The target was the secondary thiamine-phosphate synthase enzyme from Candidatus Desantisbacteria.

Target sequence: MYSTLSVSTHKKEELVEVTDLVEKIVVEANIENGICIVYAPHTTCGLIINENADPTVCKDIISGLNKFLPHDALREFMHAEGNSPAHIKASLVGQYQVLLIENAKIVLGTWQGIFLAEFDGPRERKVLVKVIKE

Starting nanobody, numbered sequentially: EVQLVESGGGTVQPGGSLRLSCEVSGTTVNANVIGWDRQAPGKQRELVATIGSGGIILYADSVKGRFAISRDKDKNTVYLEMNNLKPEDTAVYYCDVFRLVRRRNFERLSWGQGTQVTVSS

Here is the predicted structure of the unmutated complex.
């Protein structure tokens, strides 16, 4: 059994925070200890855990990734849709996160948030959330 | 003190529509995770629809495509538009609010008595 978040992205690349809805799902599950899996079933976006206190961190993550994988620098890509940098960035960050549940809450550091990392937007994206009791 | 006032329940025929309202005081609708749960007779309370502080929406699969949640900042109110209602939607509907704090505390605030929705078959 899993819950599905519907996330609308509005930029070519962006980080969209989903922390509060994942926390709501975990609280509603009402389990003391376990695992929360967050999964983006897409090939051009991913999921990361990073700082949610200073929004410049998210901007720098996008800018940094673009310095390593500029959209034009790799003309030899064979994919017909022309969005290979998005596929590569999604592969680098990964499509899932695994979080611990203790005391009926997700274990996150004070500054940590869970983000959908969009690399080929704007799009409607799904984020699947599954809670597993220990 | 955070208060929620639910309204808009009633009795409708199958295929009918209702709009539930949840007026919020003591906090703002944009700063919280606010949504609707329901409890049918003899069943456990279940999530129906929730809107996060950033505007991301979660629907239960059973209501997706039929229900729509929205918020109005000027009236500090959250709405649930319920269309194509079915007998299975009969329940007491509760508005709830959660506060997300960055220090790892996520708090549920219990709310009033709910509003009854009855879909007669």
């Amino acid at each position: 059994m899993y819950s599905t978040l519907s996330v609308s992205t509005h930029k070519k690349e962006e980080l969209v925070e989903v922390t509060d809805l994942v926390e709501k799902i975990v609280v509603e599950a009402n389990i003391e200890n376990g695992i929360c899996i967050v999964y983006a079933p897409h090939t051009t976006c991913g999921l990361i855990i990073n700082e949610n206190a200073d929004p410049t961190v998210c901007k720098d993550i996008i800018s940094g990734l673009n310095k390593f994988l500029p959209h034009d620098a790799l003309r030899e890509f064979m994919h017909a849709e022309g969005n290979s940098p998005a596929h590569i960035k999604a592969s680098l960050v990964g499509q899932y996160q695994v979080l611990l549940i203790e005391n009926a809450k997700i274990v996150l550091g004070t500054w940590q948030g869970i983000f959908l990392a969009e690399f080929d937007g704007p799009r409607e994206r799904k984020v699947l959330v599954k809670v597993i009791k220990e | 003190e955070v208060q929620l006032v639910e309204s808009g329940g009633g009795t409708v025929q199958p295929g009918g529509s209702l709009r539930l309202s949840c007026e919020v005081s003591g906090t703002t609708v944009n700063a919280n995770v606010i949504g609707w749960d329901r409890q049918a007779p003899g069943k456990q309370r279940e999530l129906v629809a929730t809107i996060g502080s950033g505007g991301i929406i979660l629907y239960a699969d059973s209501v997706k495509g039929r229900f729509a949640i929205s918020r109005d900042k000027d009236k500090n109110t959250v709405y649930l538009e319920m269309n194509n209602l079915k007998p299975e939607d009969t329940a007491v509907y509760y508005c709830d609010v959660f506060r997300l704090v960055r220090r790892r505390n996520f708090e549920r605030l219990s709310w009033g008595q709910g509003t009854q929705v009855t879909v007669s078959s």

All structures and binding outcomes here were computed, not measured.

The first variant combined T50V and R104Y. In CDR2, Thr50 packed against the target's Leu21 and hydrogen-bonded to its Lys24, while Arg104 in CDR3 touched the target's Leu108 and Thr110. I'd call the pair a big loser for predicted binding. No reliable pose emerged. Valine lacks the hydroxyl to engage Lys24, but either mutation could have been responsible.

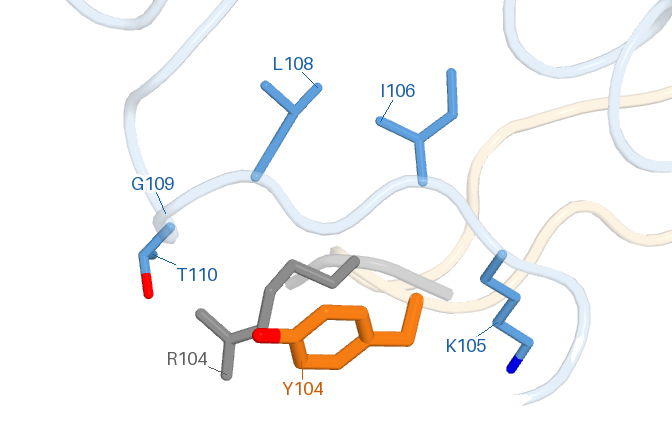
R104Y near the target's Leu108 and Thr110, with the old side chain gray, the new one orange and target residues blue. Here and below, any dashes link polar atoms that lie close in one sampled model; the text goes by what most predictions agree on, which may be fewer bonds.

Consider S53R with I56Q, both in CDR2. Ser53 hydrogen-bonded to the target's Asp20, and Ile56 lay on its hydrophobic Val7, Val16, Val18 and Leu21. Predicted affinity was about the same as for the starting design, which remained the current lead. Arg53 formed a salt bridge with Asp20, while Gln56 kept only Val7 and Leu21, so a gain may have offset a loss.

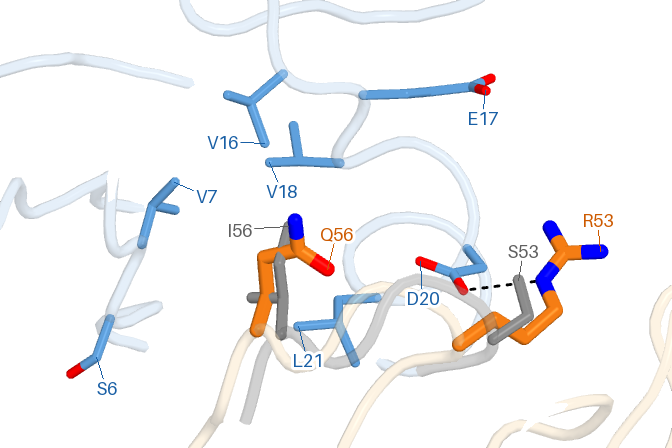
I56Q and S53R with the target's Val7, Asp20 and Leu21.

G52R and G54N replaced CDR2 glycines that grazed the target's Asp20, with Gly52 also brushing Leu21. Modelled target engagement fell sharply relative to the current lead. The variant could not be placed confidently, perhaps because the loop sat too close to this helix to accommodate side chains.

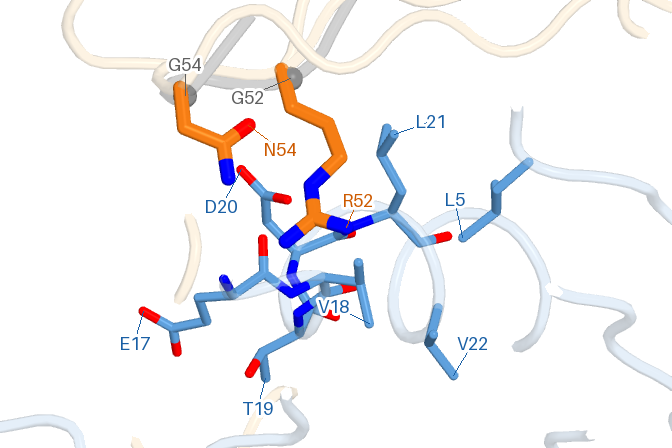
G52R and G54N overlaid on the earlier pose, beside the target's Asp20 and Leu21.

Next came F98V and R102G in CDR3. Phe98 rested on the target's Lys24 and Val27, whereas Arg102 had no lasting contact. Placed in the current lead, they shifted predicted binding unfavorably. The pose became uncertain, and I'd suspect that valine was too short to cover the surface the ring had covered.

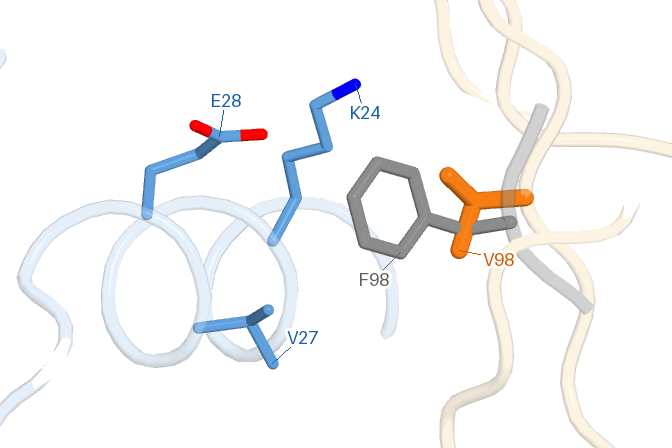
F98V beside the target's Lys24, Val27 and Glu28.

V33L lengthened a CDR1 residue packed against the target's Asp20 and Lys24, and I56M altered the side chain on its Val7 patch. I'd call this variant a heavy loser in the predictions. There was no dependable pose to inspect. Both replacements stayed hydrophobic, so shape may have mattered more than greasiness.

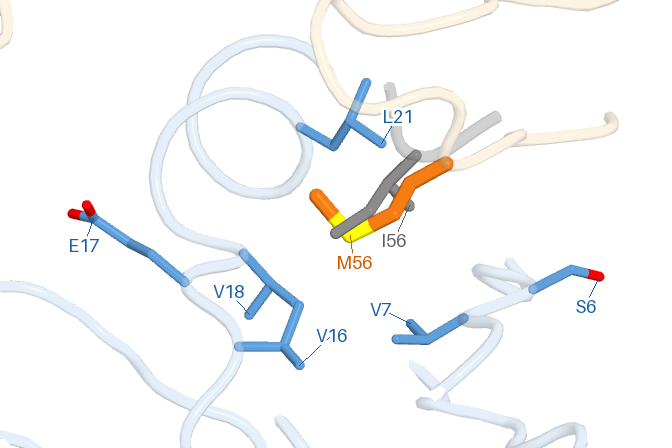
I56M with the target's Val7, Val16, Val18 and Leu21.

Take S53T and F98W, at the serine bonded to the target's Asp20 and the ring on its Lys24 and Val27. Expected affinity was neither appreciably raised nor lowered, and the current lead stayed. Thr53 preserved the hydrogen bonds, and Trp98 extended to the target's Glu28. However, the binder's Asp96 and Arg108 lost their salt bridges to Lys24 and Glu28 respectively, possibly cancelling the extra packing.

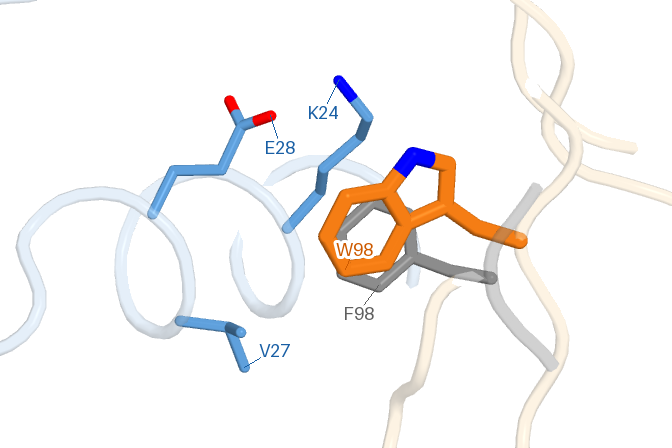
F98W against the target's Lys24, Val27 and Glu28.

T50I again changed the threonine bonded to the target's Lys24, this time with L100H at a CDR3 residue that only skimmed its Glu23. Computed engagement was greatly reduced, and no credible pose was found. Both variants that removed the Thr50 hydroxyl had now fared badly, suggesting that it mattered, though each carried a second mutation.

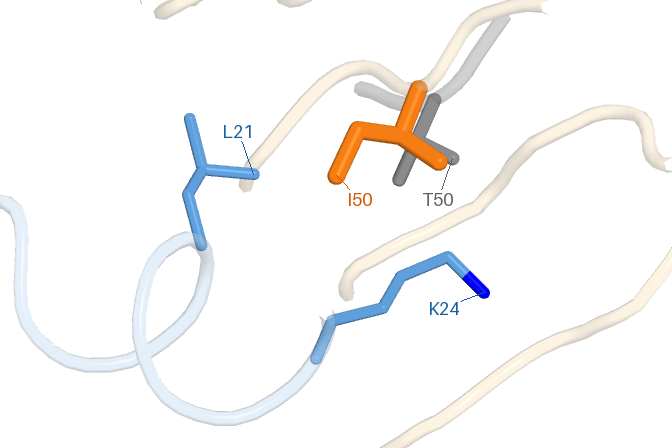
T50I next to the target's Leu21 and Lys24.

I57L changed a CDR2 residue whose backbone paired with that of Ser6 in a target strand, and R102G removed the arginine with no steady partner. Together they shifted predicted binding favorably, and this variant became the current lead.

Leu57 kept the backbone bond and Gly102 made no lasting contact. Elsewhere, the binder's Arg103 gained packing on the target's Trp111, while its Phe106 left Val27. Glycine may have let CDR3 settle differently, but neither mutation was isolated. Its tolerance here also pointed to F98V as the earlier problem.

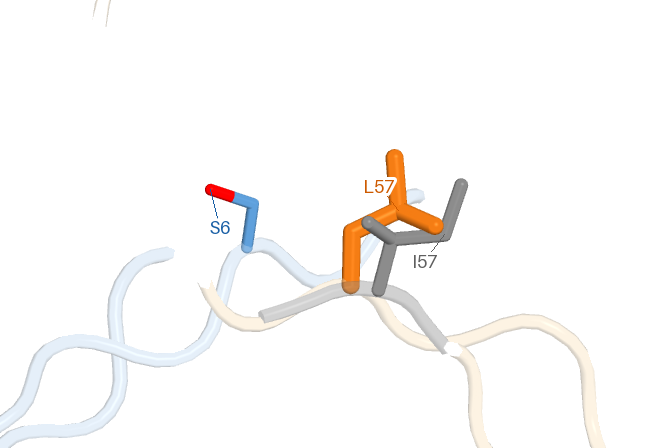
I57L alongside the target's Ser6.

On that background came I56H and L57N. Ile56 was covering the target's Val7, Val18 and Leu21, and Leu57 was paired with its Ser6. I'd call these a loser for modelled binding. Asn57 retained the backbone bond. His56 touched Val7 and Val16 and hydrogen-bonded to the target's Ser8 backbone, but left Val18 and Leu21. The new polar bond probably did not repay the lost hydrophobic packing.

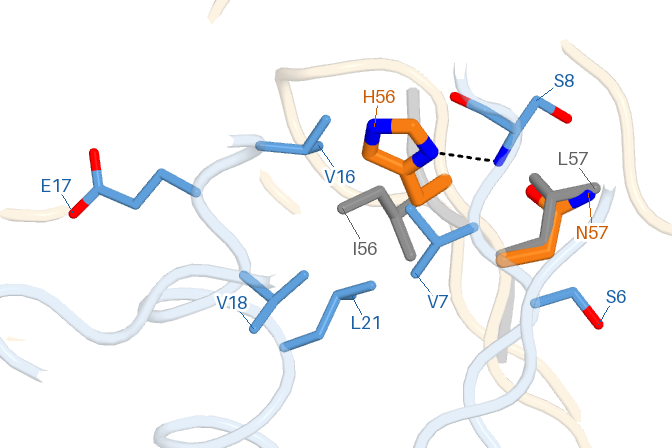
I56H and L57N with the target's Ser6, Val7, Ser8 and Leu21.

Now consider F98W with R103Y. Phe98 still lay on the target's Lys24 and Val27, while Arg103 in CDR3 packed on its Thr110 and Trp111 and hydrogen-bonded to its Asn52 and the Thr110 backbone. Predicted affinity was raised, and both mutations were carried forward in the current lead.

Trp98 again reached Glu28, and Tyr103 both packed on and hydrogen-bonded to Thr110. The binder's Thr50 gained packing on the target's Lys24, although its Leu47 and Asp96 lost their contacts there. Broader aromatic coverage may have helped, but F98W had been neutral alongside S53T, so I wouldn't credit it alone.

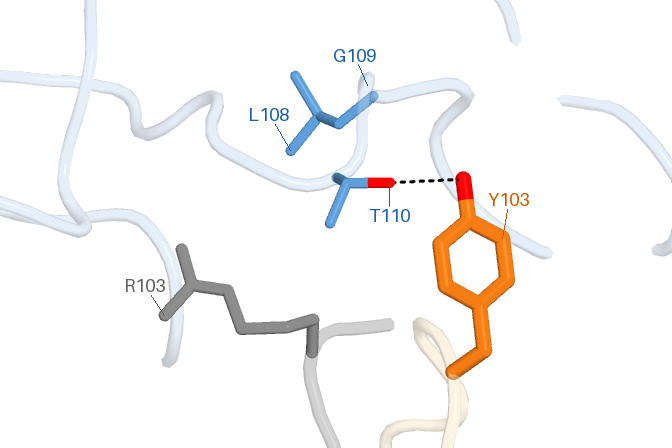
R103Y near the target's Leu108 and Thr110, with the old binder overlaid on the new pose.

R104G and N105S shortened neighboring CDR3 residues. By then Arg104 formed a salt bridge with the target's Glu23 and packed on its Leu108, and Asn105 hydrogen-bonded to its Lys105. Computed engagement dropped far below that of the current lead. Both replacements merely brushed Lys105, and the binder's Tyr103 lost its packing on Thr110, suggesting that the loop had lost an anchor.

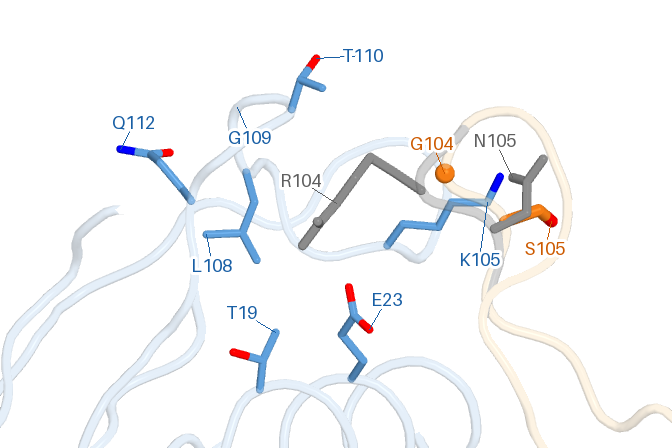
R104G and N105S with the target's Glu23, Lys105 and Leu108.

G52K added a long side chain beside the target's Asp20 and Leu21, and R104E reversed the charge paired with its Glu23. In the current lead, they shifted expected binding very unfavorably. No trustworthy pose remained. Crowding at binder position 52 and repulsion from Glu23 were both plausible causes.

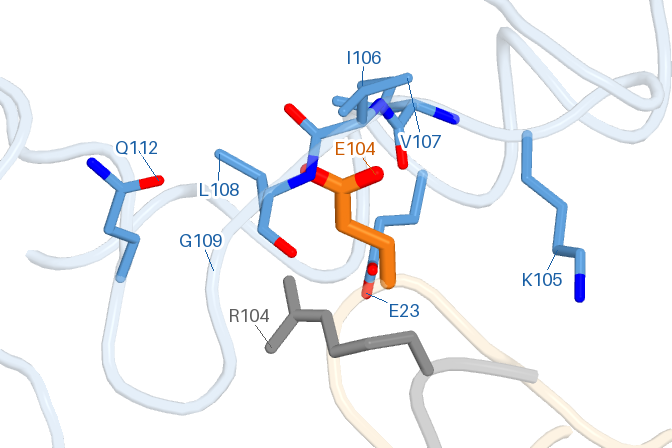
R104E overlaid on the earlier pose, near the target's Glu23 and Leu108.

N105S returned, at the asparagine bonded to the target's Lys105, along with F106L, at a CDR3 ring spanning its Asp20, Glu23 and Lys24. I'd call the combination a major loser for predicted binding. Ser105 kept the hydrogen bond, while Leu106 no longer reached Asp20. Losing the broad ring may have hurt, though such a modest contact change hardly explained the size of the drop.

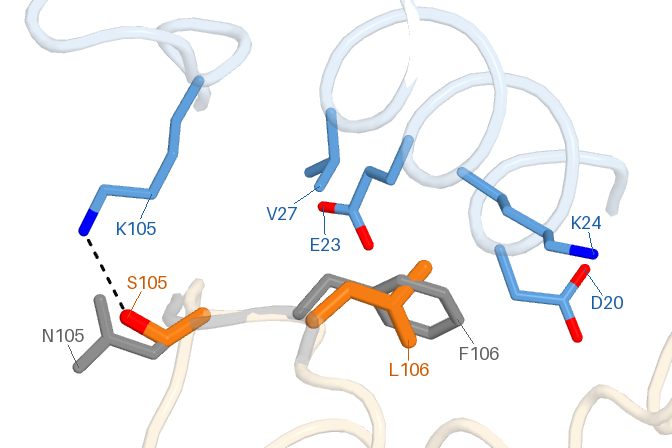
F106L and N105S with the target's Asp20, Glu23, Lys24 and Lys105.

Consider L58E with F106D. Leu58 in CDR2 packed on the target's Leu5 and Ile25, and Phe106 lay along its Asp20 to Lys24 stretch. Modelled affinity was drastically lowered, with no well-defined pose. One carboxylate would have faced hydrophobic residues and the other the acidic Asp20 and Glu23, both likely poor matches.

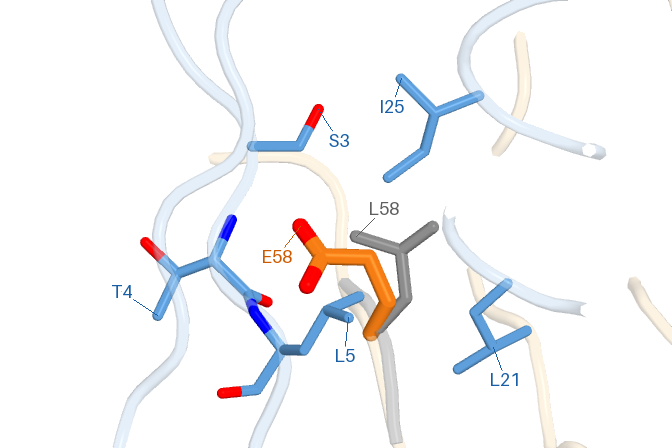
L58E overlaid on the earlier pose, by the target's Leu5 and Ile25.

L57T changed the residue paired with the target's Ser6, and R104Y replaced the arginine on its Glu23 and Leu108. Predicted engagement was much weaker than in the current lead. Thr57 held the backbone bond, while Tyr104 traded both of arginine's partners for the target's Thr110. Every variant replacing Arg104 had fared badly, so its charge and reach probably mattered.

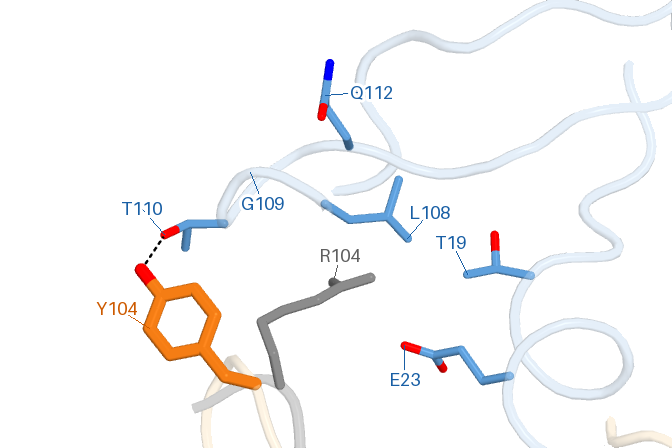
R104Y with the target's Glu23, Leu108 and Thr110.

G52L enlarged the glycine beside the target's Asp20 and Leu21, and Y103K replaced the tyrosine on its Thr110. They shifted computed binding strongly for the worse. Leu52 did pack on Asp20 and Leu21, but the pose moved, the binder's Thr50 lost the target's Lys24, and Lys103 found no steady partner. As with arginine and lysine at position 52, added bulk may have displaced CDR2.

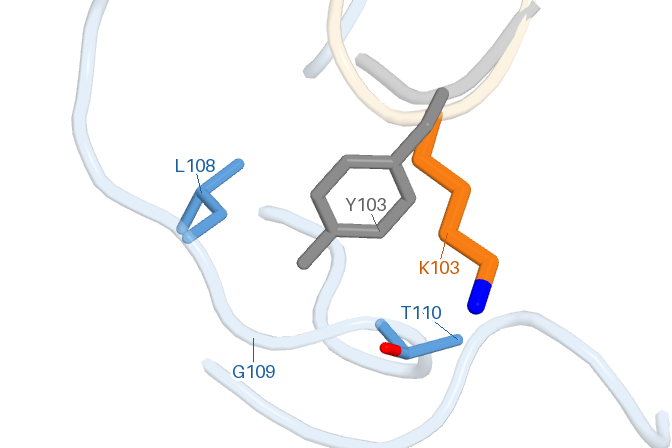
Y103K near the target's Leu108 and Thr110.

The best design overall therefore carried I57L, F98W, R102G and R103Y. It had a confidently modelled interface and was predicted to bind far better than the start.

Final sequence: EVQLVESGGGTVQPGGSLRLSCEVSGTTVNANVIGWDRQAPGKQRELVATIGSGGILLYADSVKGRFAISRDKDKNTVYLEMNNLKPEDTAVYYCDVWRLVGYRNFERLSWGQGTQVTVSS

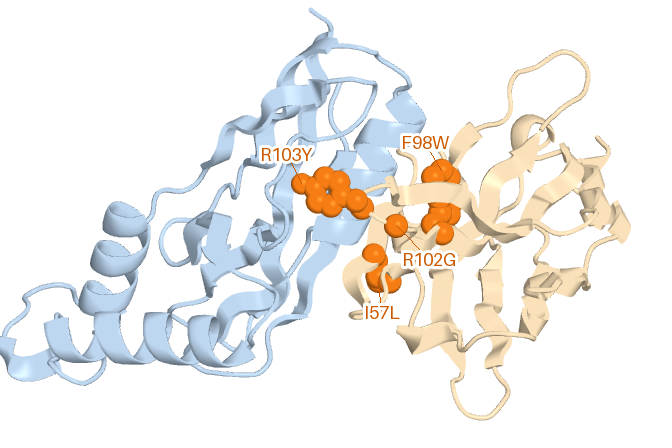
The final complex, with the target pale blue, the binder pale orange and the changed side chains as orange spheres.

With mutations always paired, single-position lessons remained inferences. Along the target's Asp20 to Glu28 helix, the predictions favored a binder with compact Val33, a hydroxyl at 50 for Lys24, a hydrogen-bond donor at 53 for Asp20, aromatic rings at 98 and 106, and Arg104 for Glu23. On the neighboring hydrophobic patch they favored the binder's Ile56 and Leu58, with Leu57 pairing its backbone to the target's Ser6. The binder's Tyr103 and Asn105 suited the target's Thr110 and Lys105, and position 102 needed no side chain.

The predictions argued against bulk at binder position 52, purely hydrophobic residues at 50, smaller side chains at 98 or 106, any tested replacement of Arg104, and acids facing the target's hydrophobic or acidic surfaces.